Interviewer: What is the target, and where is its site?

Designer: It is a bacterial Pleckstrin homology domain-containing protein from the Terrabacteria group. The site covers an exposed strand edge and the neighbouring helices, strands and loops. The binder is a nanobody.

Interviewer: The target sequence is: MAELVREGPNLVVKLSAVEKAEAFHNDIRIPWSAVQSITVLDDAIHAVHGLKLPGSRLPGVFAIGTFKSANGTLFAAVHHHTPRGIKVTLLGEPYDTLIIGTPKPEEVIASLKQLGPG

The starting nanobody is: QVQLVESGGGLVQAGGSLRLSCAASGSDTLIVTMGWYRQAPGKQRELVAAINVFGNTKYADSVKGRFTLSRDNAKNTVYLQMNSLKPEDTAVYYCNVGMNPEYWGQGTQVTVSS

Modelled complex:
Amino acid sequence: MAELVREGPNLVVKLSAVEKAEAFHNDIRIPWSAVQSITVLDDAIHAVHGLKLPGSRLPGVFAIGTFKSANGTLFAAVHHHTPRGIKVTLLGEPYDTLIIGTPKPEEVIASLKQLGPG
Amino acid sequence: QVQLVESGGGLVQAGGSLRLSCAASGSDTLIVTMGWYRQAPGKQRELVAAINVFGNTKYADSVKGRFTLSRDNAKNTVYLQMNSLKPEDTAVYYCNVGMNPEYWGQGTQVTVSS
């Protein structure tokens, strides 16, 4: 399952080997200067929208990969069994939005709040 | 949802100072970047200053050295200290948090008289 973590100056979406293969993508590394906000989603499944790029589907995965719409480009990693998640809003990056399913999104945000000075 | 409460605007003579504040609240959101924009009559809204949770700041060239943006992470509050004010700084000042959709304050008028 995808994880959202801080690694130095970057916010990182860590993908499992299986998720990397399905998404045709390595871990996503975003500089913190590009991050605008990080929000709990009670329903990450309905937050995913747009046209998915072609690829294989994995059992239990609702959405993984890049989705394009008229309003922008998002990366999603969401499983059917984990409908809650996190929305990351970005500026100046190829993705405008990251949607990451996680069972305890409040704990992820609390972990990220242990950021540098502040 | 996120709510923004702005304060501190007003009328001041050129060379004077004002301090704006903006408090943001929202239980489901880590607000990473907060900033101030301004809009003068007949002009487009422009960035004045932005700050993130690490204290990294960005300023418009027209305000560098005169304005200082600071942030209290515990209160999700940013303060814009505006010194050496000029008539050209006259505008409505808006607090912004970078979210999708974007959240803006109601705006606070700053008027600098000659």
């Amino acid at each position: 399952m995808a994880e959202l973590v801080r690694e130095g100056p970057n916010l990182v979406v860590k993908l499992s080997a299986v998720e990397k293969a399905e998404a045709f993508h390595n871990d996503i590394r975003i500089p913190w200067s590009a991050v605008q906000s990080i929000t709990v989603l009670d329903d990450a499944i309905h937050a995913v929208h747009g046209l998915k790029l072609p690829g294989s589907r994995l059992p239990g995965v609702f959405a993984i990969g890049t989705f394009k719409s008229a309003n922008g480009t998002l990366f999603a990693a969401v499983h059917h069994h984990t409908p809650r998640g996190i929305k990351v809003t970005l500026l100046g990056e190829p993705y405008d939005t990251l949607i990451i399913g996680t069972p305890k999104p409040e704990e992820v945000i609390a972990s990220l709040k242990q950021l540098g000075p502040g | 949802q996120v709510q923004l409460v702005e304060s501190g605007g007003g009328l001041v003579q050129a060379g004077g100072s004002l301090r704006l504040s903006c408090a943001a609240s929202g239980s489901d959101t880590l607000i990473v970047t907060m900033g101030w924009y301004r809009q003068a009559p007949g002009k487009q809204r422009e960035l004045v200053a932005a700050i993130n949770v690490f204290g990294n700041t960005k300023y418009a060239d027209s305000v560098k050295g005169r304005f200082t943006l600071s942030r209290d992470n515990a209160k999700n509050t940013v303060y814009l200290q505006m010194n050496s004010l000029k008539p050209e700084d006259t505008a409505v000042y808006y607090c912004n948090v970078g979210m999708n959709p974007e959240y803006w304050g109601q705006g606070t008028q700053v008027t600098v008289s000659s």

How do they meet?

Designer: All structures and binding changes here are computed predictions, unconfirmed by measurement. Numbering runs sequentially along each chain, without an antibody scheme. The binder's CDR1 loop pairs backbone to backbone with target Gln36, Ile38 and Val40. CDR2 rests Phe54 against target Arg6 and Trp32, while CDR3 hydrogen-bonds to target Ser37 and Lys87.

Interviewer: What affinity change is expected with tryptophan in place of Gly98, in CDR3?

Designer: A large decrease. The glycine's backbone bonds to target Ser37, whereas the mutant cannot be placed reliably. There may be too little room for so bulky a ring.

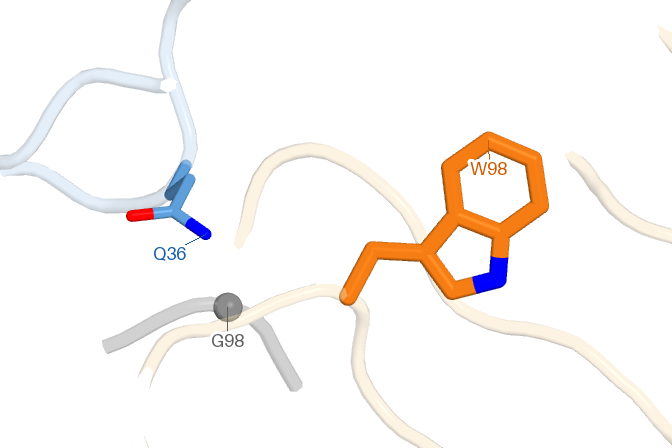
Tryptophan in place of Gly98 near target Gln36, with the old residue gray, the new orange and the target blue. Each close-up shows one of several predicted models, with close polar atoms joined by dashes; a bond that most other predictions lack is treated as absent in the text.

Interviewer: Do leucine in place of Thr33 and isoleucine in place of Phe54 sacrifice binding strength?

Designer: Yes, much predicted strength is sacrificed. Thr33 hydrogen-bonds to the backbone of target Val35, and Phe54 covers target Arg6, Trp32, Leu115 and Gly116. No dependable complex emerges, and losing either the hydroxyl or the ring could be responsible.

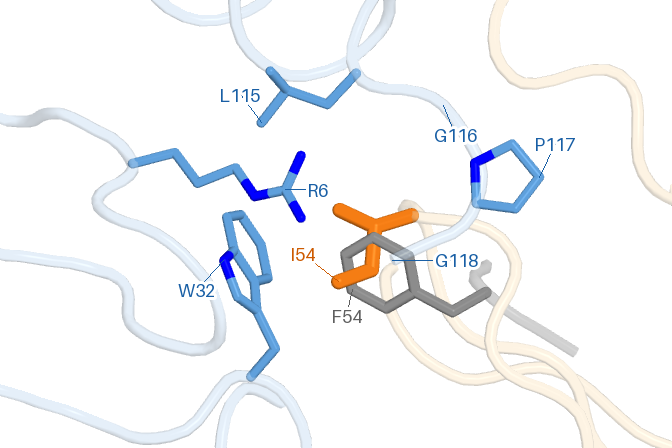
Isoleucine in place of Phe54, near target Arg6, Trp32 and Leu115.

Interviewer: Is the binder improved by serine in place of Ile31 and tryptophan in place of Phe54?

Designer: It appears not; predicted binding worsens sharply, and the docking is uncertain. Ile31 only grazes target Gln36. Tryptophan might crowd the phenylalanine's spot, but the two effects cannot be separated.

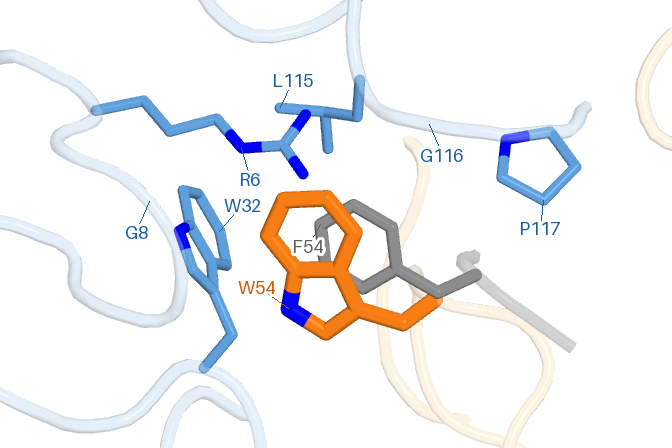
Tryptophan in place of Phe54, overlaid on the earlier pose near target Arg6 and Trp32.

Interviewer: Is serine in place of Asp28, with valine in place of Thr29, an upgrade?

Designer: No, a large predicted downgrade, with no trustworthy pose. Asp28 pairs with the backbone of target Val40, and Thr29 hydrogen-bonds to target Thr39. Valine has threonine's shape without its hydroxyl, which may contribute.

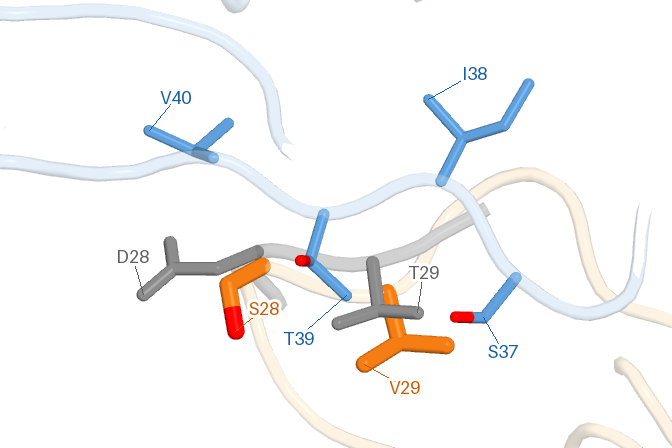
Serine in place of Asp28 and valine in place of Thr29, along target Ser37 to Val40.

Interviewer: Hypothetically, would tyrosine in place of Leu30 make binding worse or better?

Designer: Better, by prediction, so this becomes the current lead. Like leucine, tyrosine bonds to the backbone of target Ile38 and lies against Ile38 and Lys113. It also reaches Ile109 on the target's helix. That extra packing seems to outweigh the loss of CDR3's bonds to target Ser37 and Lys87.

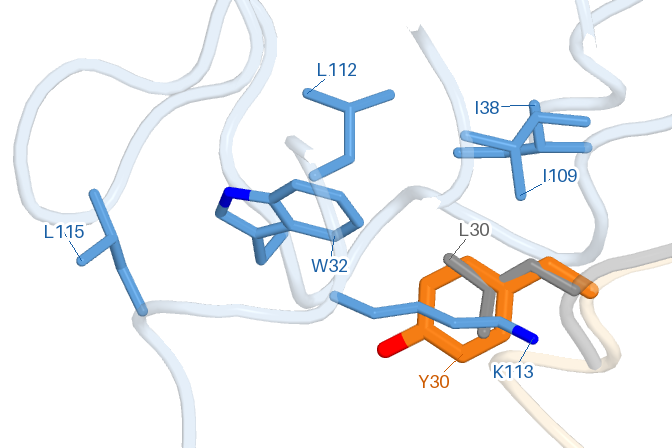
Tyrosine in place of Leu30, among target Ile38, Ile109 and Lys113.

Interviewer: Do glycine in place of Asp28 and tryptophan in place of Tyr30 enhance affinity over the current lead?

Designer: Yes, predicted affinity is enhanced, and both carry forward. Tryptophan keeps tyrosine's contacts and adds target Trp32 and Leu112, plausibly filling the hydrophobic pocket more completely. Glycine keeps the backbone bond to target Val40 but gives up packing there. Neither mutation can take sole credit.

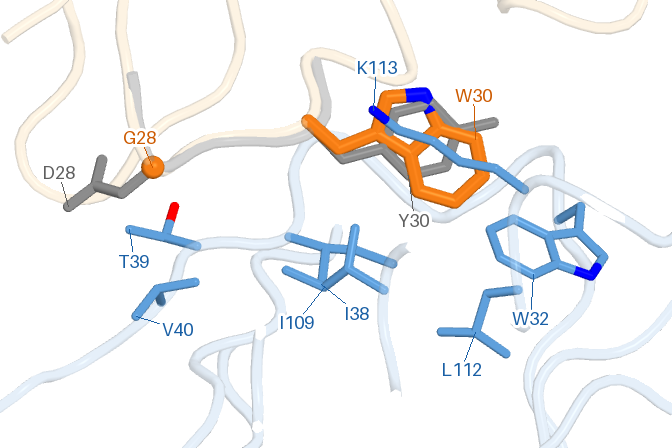
Tryptophan in place of Tyr30 and glycine in place of Asp28, with target Trp32, Val40 and Leu112.

Interviewer: What is the expected affinity change for aspartate in place of Phe54?

Designer: A decrease. Packing against target Arg6 and Trp32 gives way to a salt bridge with Arg6. The charge pair apparently cannot repay the loss of the ring's broad surface.

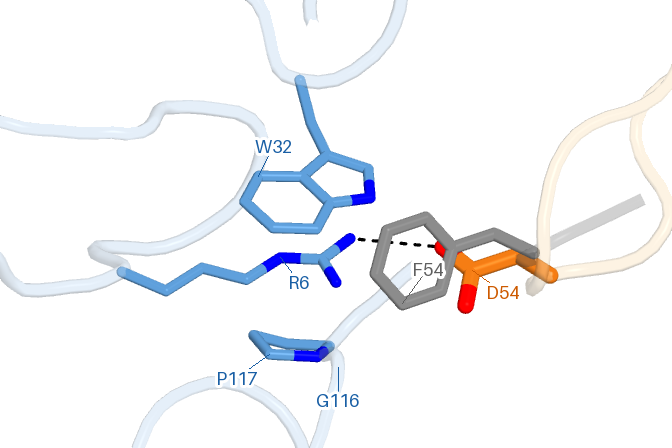
Aspartate in place of Phe54, beside target Arg6 and Trp32.

Interviewer: Does leucine in place of Trp30 sacrifice strength?

Designer: Yes, a great deal of predicted strength. Leucine holds target Ile38 and Lys113 but loses Trp32, Ile109 and Leu112. This single mutation suggests that filling the pocket matters.

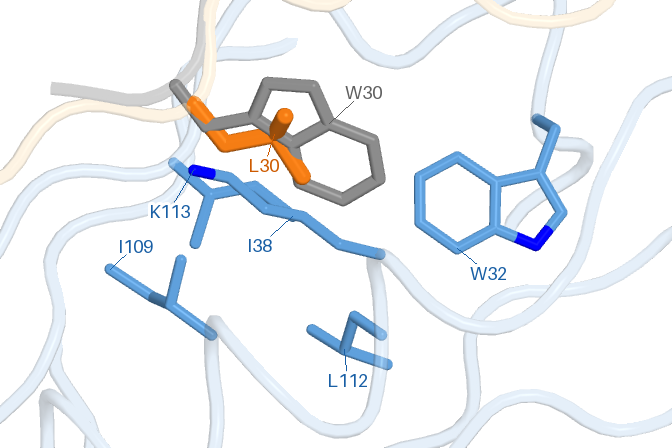
Leucine in place of Trp30, among target Trp32, Ile38, Ile109 and Leu112.

Interviewer: Do serine in place of Gly28 and serine in place of Val32 improve the binder?

Designer: It appears not; modelled binding is far worse, with no clear placement. Binder Val32 nestles among target Trp32, Val35, Gln36 and Ile38, a largely nonpolar patch that probably suits serine poorly. The other mutation, opposite target Val40, may also contribute.

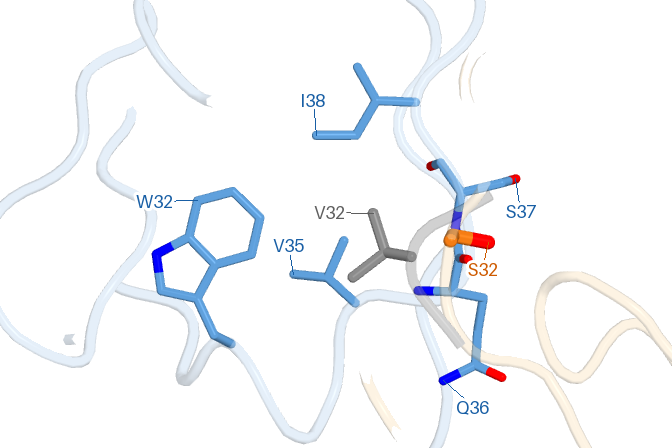
Serine in place of Val32, overlaid on the earlier pose near target Trp32, Val35 and Ile38.

Interviewer: Is aspartate in place of Gly28, with glycine in place of Met99, an upgrade?

Designer: Yes, a predicted upgrade, and both join the current lead. The restored aspartate keeps the backbone bond to target Val40. In CDR3, methionine skims target Ser37, Thr39 and Thr89, while glycine skims Gln36, Thr89 and Leu90. These contacts do not explain the gain.

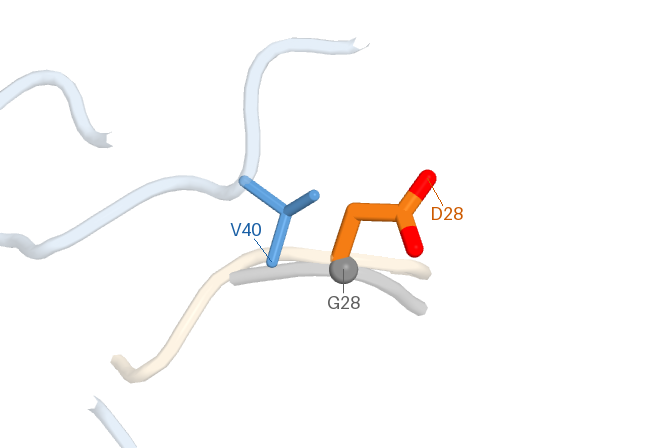
Aspartate in place of Gly28, beside target Val40.

Interviewer: Would glutamate in place of Trp30 make binding worse or better?

Designer: Far worse in the prediction, which finds no convincing pose. Glutamate removes the ring and would put a charge among target Ile38, Ile109 and Leu112, where shedding its water is probably costly.

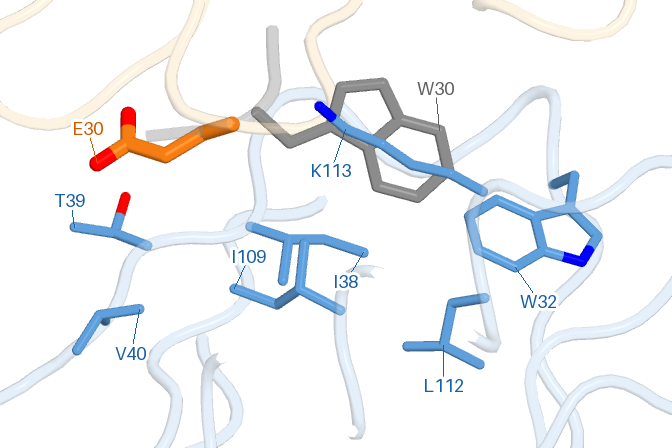
Glutamate in place of Trp30, with target Ile38, Ile109, Leu112 and Lys113.

Interviewer: Do serine in place of Thr33 and glutamine in place of Phe54 enhance affinity?

Designer: No, predicted affinity is greatly diminished. Serine trades the hydrogen bond to target Val35 for one to Gln36. Glutamine leaves target Arg6 and Trp32 for Pro117, which binder Val53 now also meets. Binder Asn100 loses its bond to target Lys87, present again in the current lead. Either mutation could drive the decline.

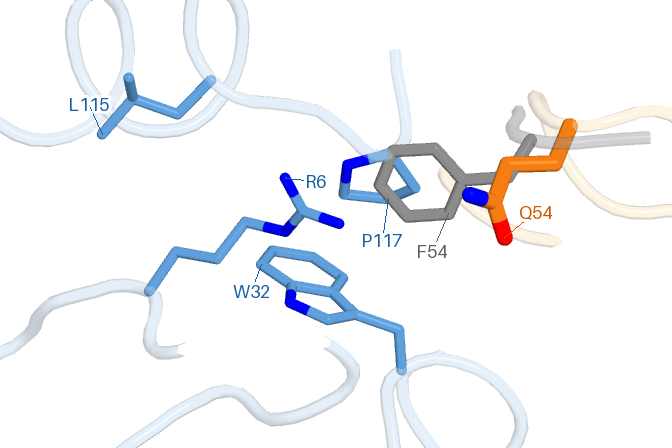
Glutamine in place of Phe54, with target Arg6, Trp32 and Pro117.

Interviewer: What affinity change is expected from methionine in place of Thr29 and leucine in place of Val97?

Designer: A large decrease. Methionine loses the hydrogen bond to target Thr39 and merely brushes that strand. In CDR3, leucine loses valine's faint contact with target Gln36 and Ser37. The missing hydroxyl is a plausible cause, though not an isolated one.

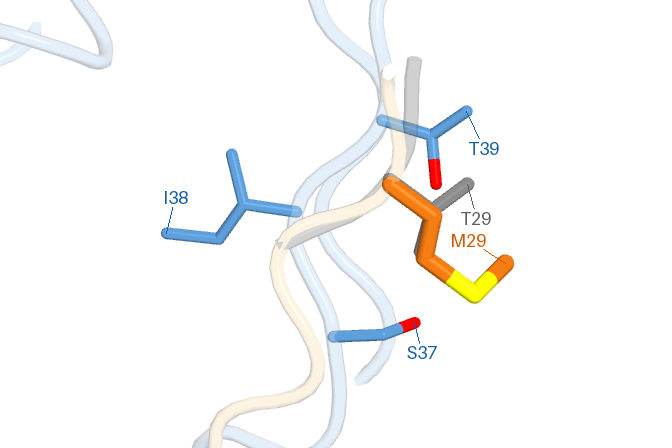
Methionine in place of Thr29, along target Ser37, Ile38 and Thr39.

Interviewer: Do aspartate in place of Gly98 and aspartate in place of Asn100 sacrifice strength?

Designer: Yes, heavily, as modelled. Asp98 settles against target Gln36, but binder Val32 stops packing there, and Asp100 loses the backbone bond to target Lys87. Two nearby negative charges may shift CDR3.

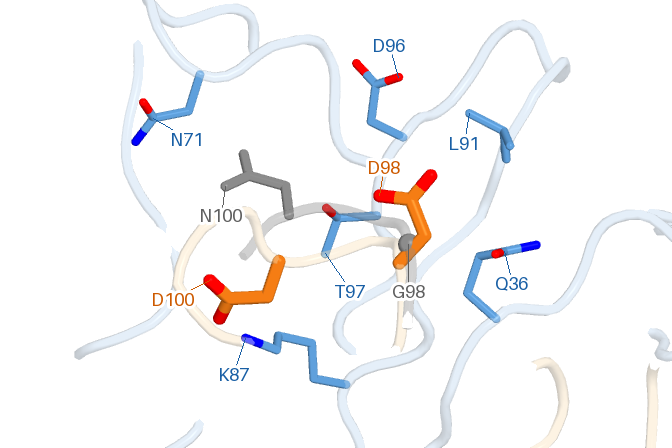
Aspartate in place of both Gly98 and Asn100, with target Gln36, Lys87 and Asp96.

Interviewer: Is the binder improved by phenylalanine in place of Ile31 and glutamine in place of Asn52?

Designer: It appears not; computed binding worsens greatly. Position 31 still only grazes target Gln36. In CDR2, glutamine turns a marginal contact into a hydrogen bond with target Trp32's backbone. However, binder Val32 and Phe54 lose packing against target Gln36 and Arg6 respectively, and binder Asp28 nears the like-charged target Asp42. Those costs seem to outweigh the new bond.

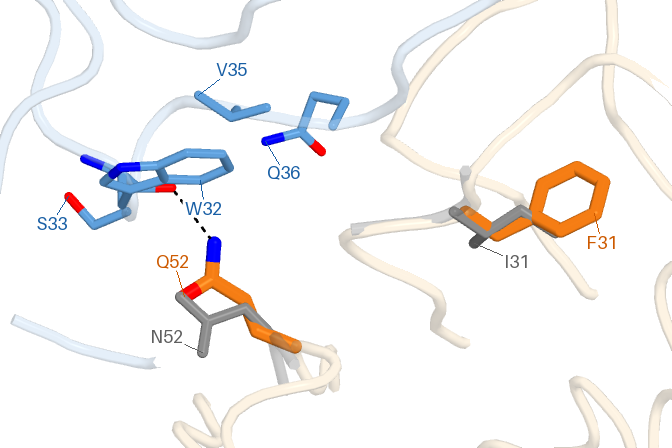
Glutamine in place of Asn52 and phenylalanine in place of Ile31, near target Trp32 and Gln36.

Interviewer: Is leucine in place of Ile31, with glycine in place of Asn100, an upgrade?

Designer: No, a steep predicted downgrade. Position 31 stays peripheral, and glycine loses the bond to target Lys87. Binder Thr29 gains packing against target Thr39, but binder Asp28 loses its bond to target Val40, and binder Trp30 slips off target Ile109. The disturbance apparently spreads along CDR1.

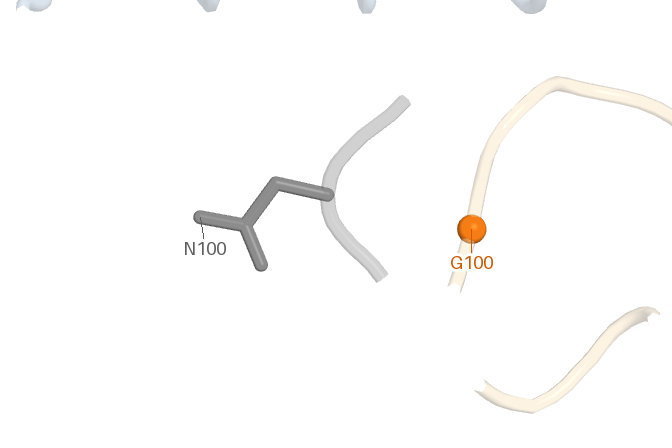
Glycine in place of Asn100, with the old binder overlaid on the new pose and no target residue close enough to draw.

Interviewer: Would valine in place of Phe54 and aspartate in place of Asn100 make binding worse or better?

Designer: Far worse, by prediction. Aspartate keeps the backbone bond to target Lys87 here, while valine exchanges target Arg6 and Trp32 for Pro117. That points toward the missing ring, without ruling out the added charge.

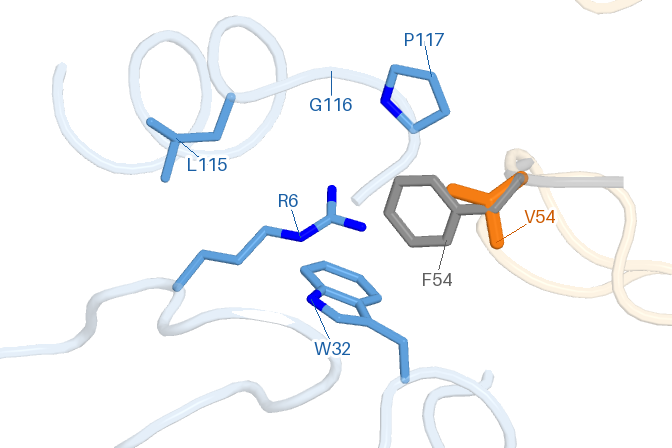
Valine in place of Phe54, with target Arg6, Trp32 and Pro117.

Interviewer: Does isoleucine in place of Trp30 enhance affinity over the current lead?

Designer: No, predicted affinity is much diminished. Isoleucine touches the same target residues except Trp32. Binder Val32 also loses target Ile38, and binder Phe54 swaps target Arg6 for Gly118. Hydrophobicity alone seems insufficient, and the broad ring may help seat its neighbours.

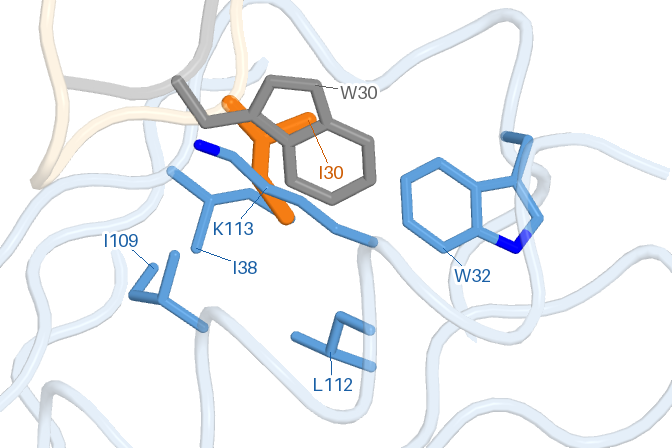
Isoleucine in place of Trp30, among target Trp32, Ile38, Ile109 and Leu112.

Interviewer: What affinity change is expected with leucine in place of Thr33 and aspartate in place of Gly98?

Designer: A large decrease. Leucine keeps hold of target Gln36 but loses the hydrogen bond to Val35, and binder Asn100 releases target Lys87. Position 98, marginal as glycine, now bonds to target Gln36, Ser37 and Thr89, and binder Gly99 also bonds to Gln36. These gains may not cover the lost bonds and the cost of burying a charge.

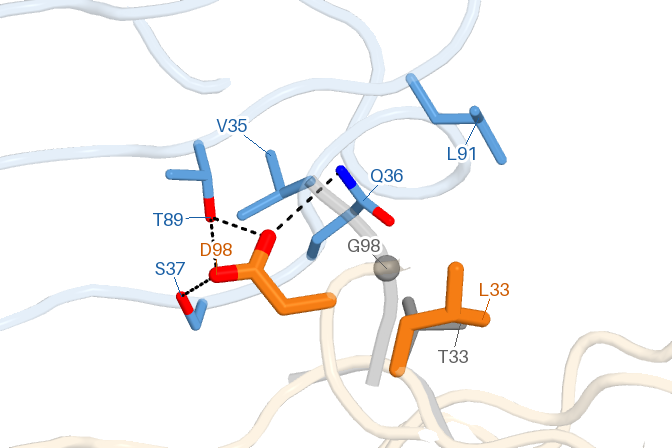
Leucine in place of Thr33 and aspartate in place of Gly98, with target Val35, Gln36, Ser37 and Thr89.

Interviewer: Which design comes out best?

Designer: The one with tryptophan in place of Leu30 and glycine in place of Met99, with position 28 back at aspartate. It is predicted to bind far better than the start, with a confidently modelled interface. Its sequence is: QVQLVESGGGLVQAGGSLRLSCAASGSDTWIVTMGWYRQAPGKQRELVAAINVFGNTKYADSVKGRFTLSRDNAKNTVYLQMNSLKPEDTAVYYCNVGGNPEYWGQGTQVTVSS

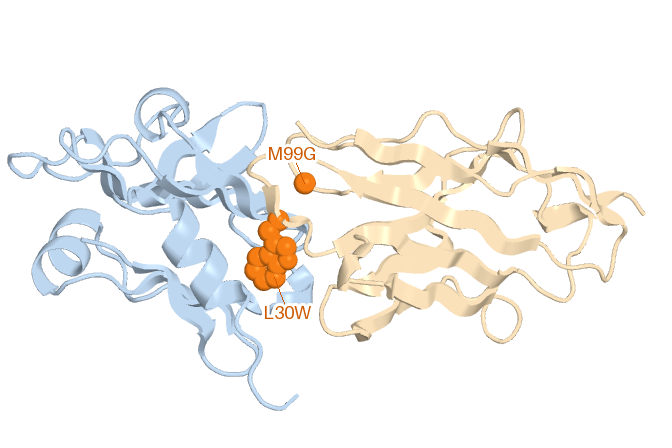
The final complex, with the target pale blue, the binder pale orange and the side chains that differ from the start as orange spheres.

Interviewer: What does this target want from a binder?

Designer: The predictions favor a CDR1 that pairs its backbone with target Gln36, Ile38 and Val40, and places a large aromatic at binder position 30. Tryptophan there spans target Trp32, Ile38, Ile109, Leu112 and Lys113. They also favor phenylalanine at binder position 54, against target Arg6 and Trp32.

Less certainly, since the evidence comes from paired mutations, they favor a compact nonpolar valine at binder position 32, hydrogen-bonding threonines at 29 and 33, and a CDR3 with glycines at 98 and 99 followed by asparagine.

They argue against aliphatic or acidic residues at binder position 30, bulk at 98, and giving up established packing for a salt bridge or extra hydrogen bonds.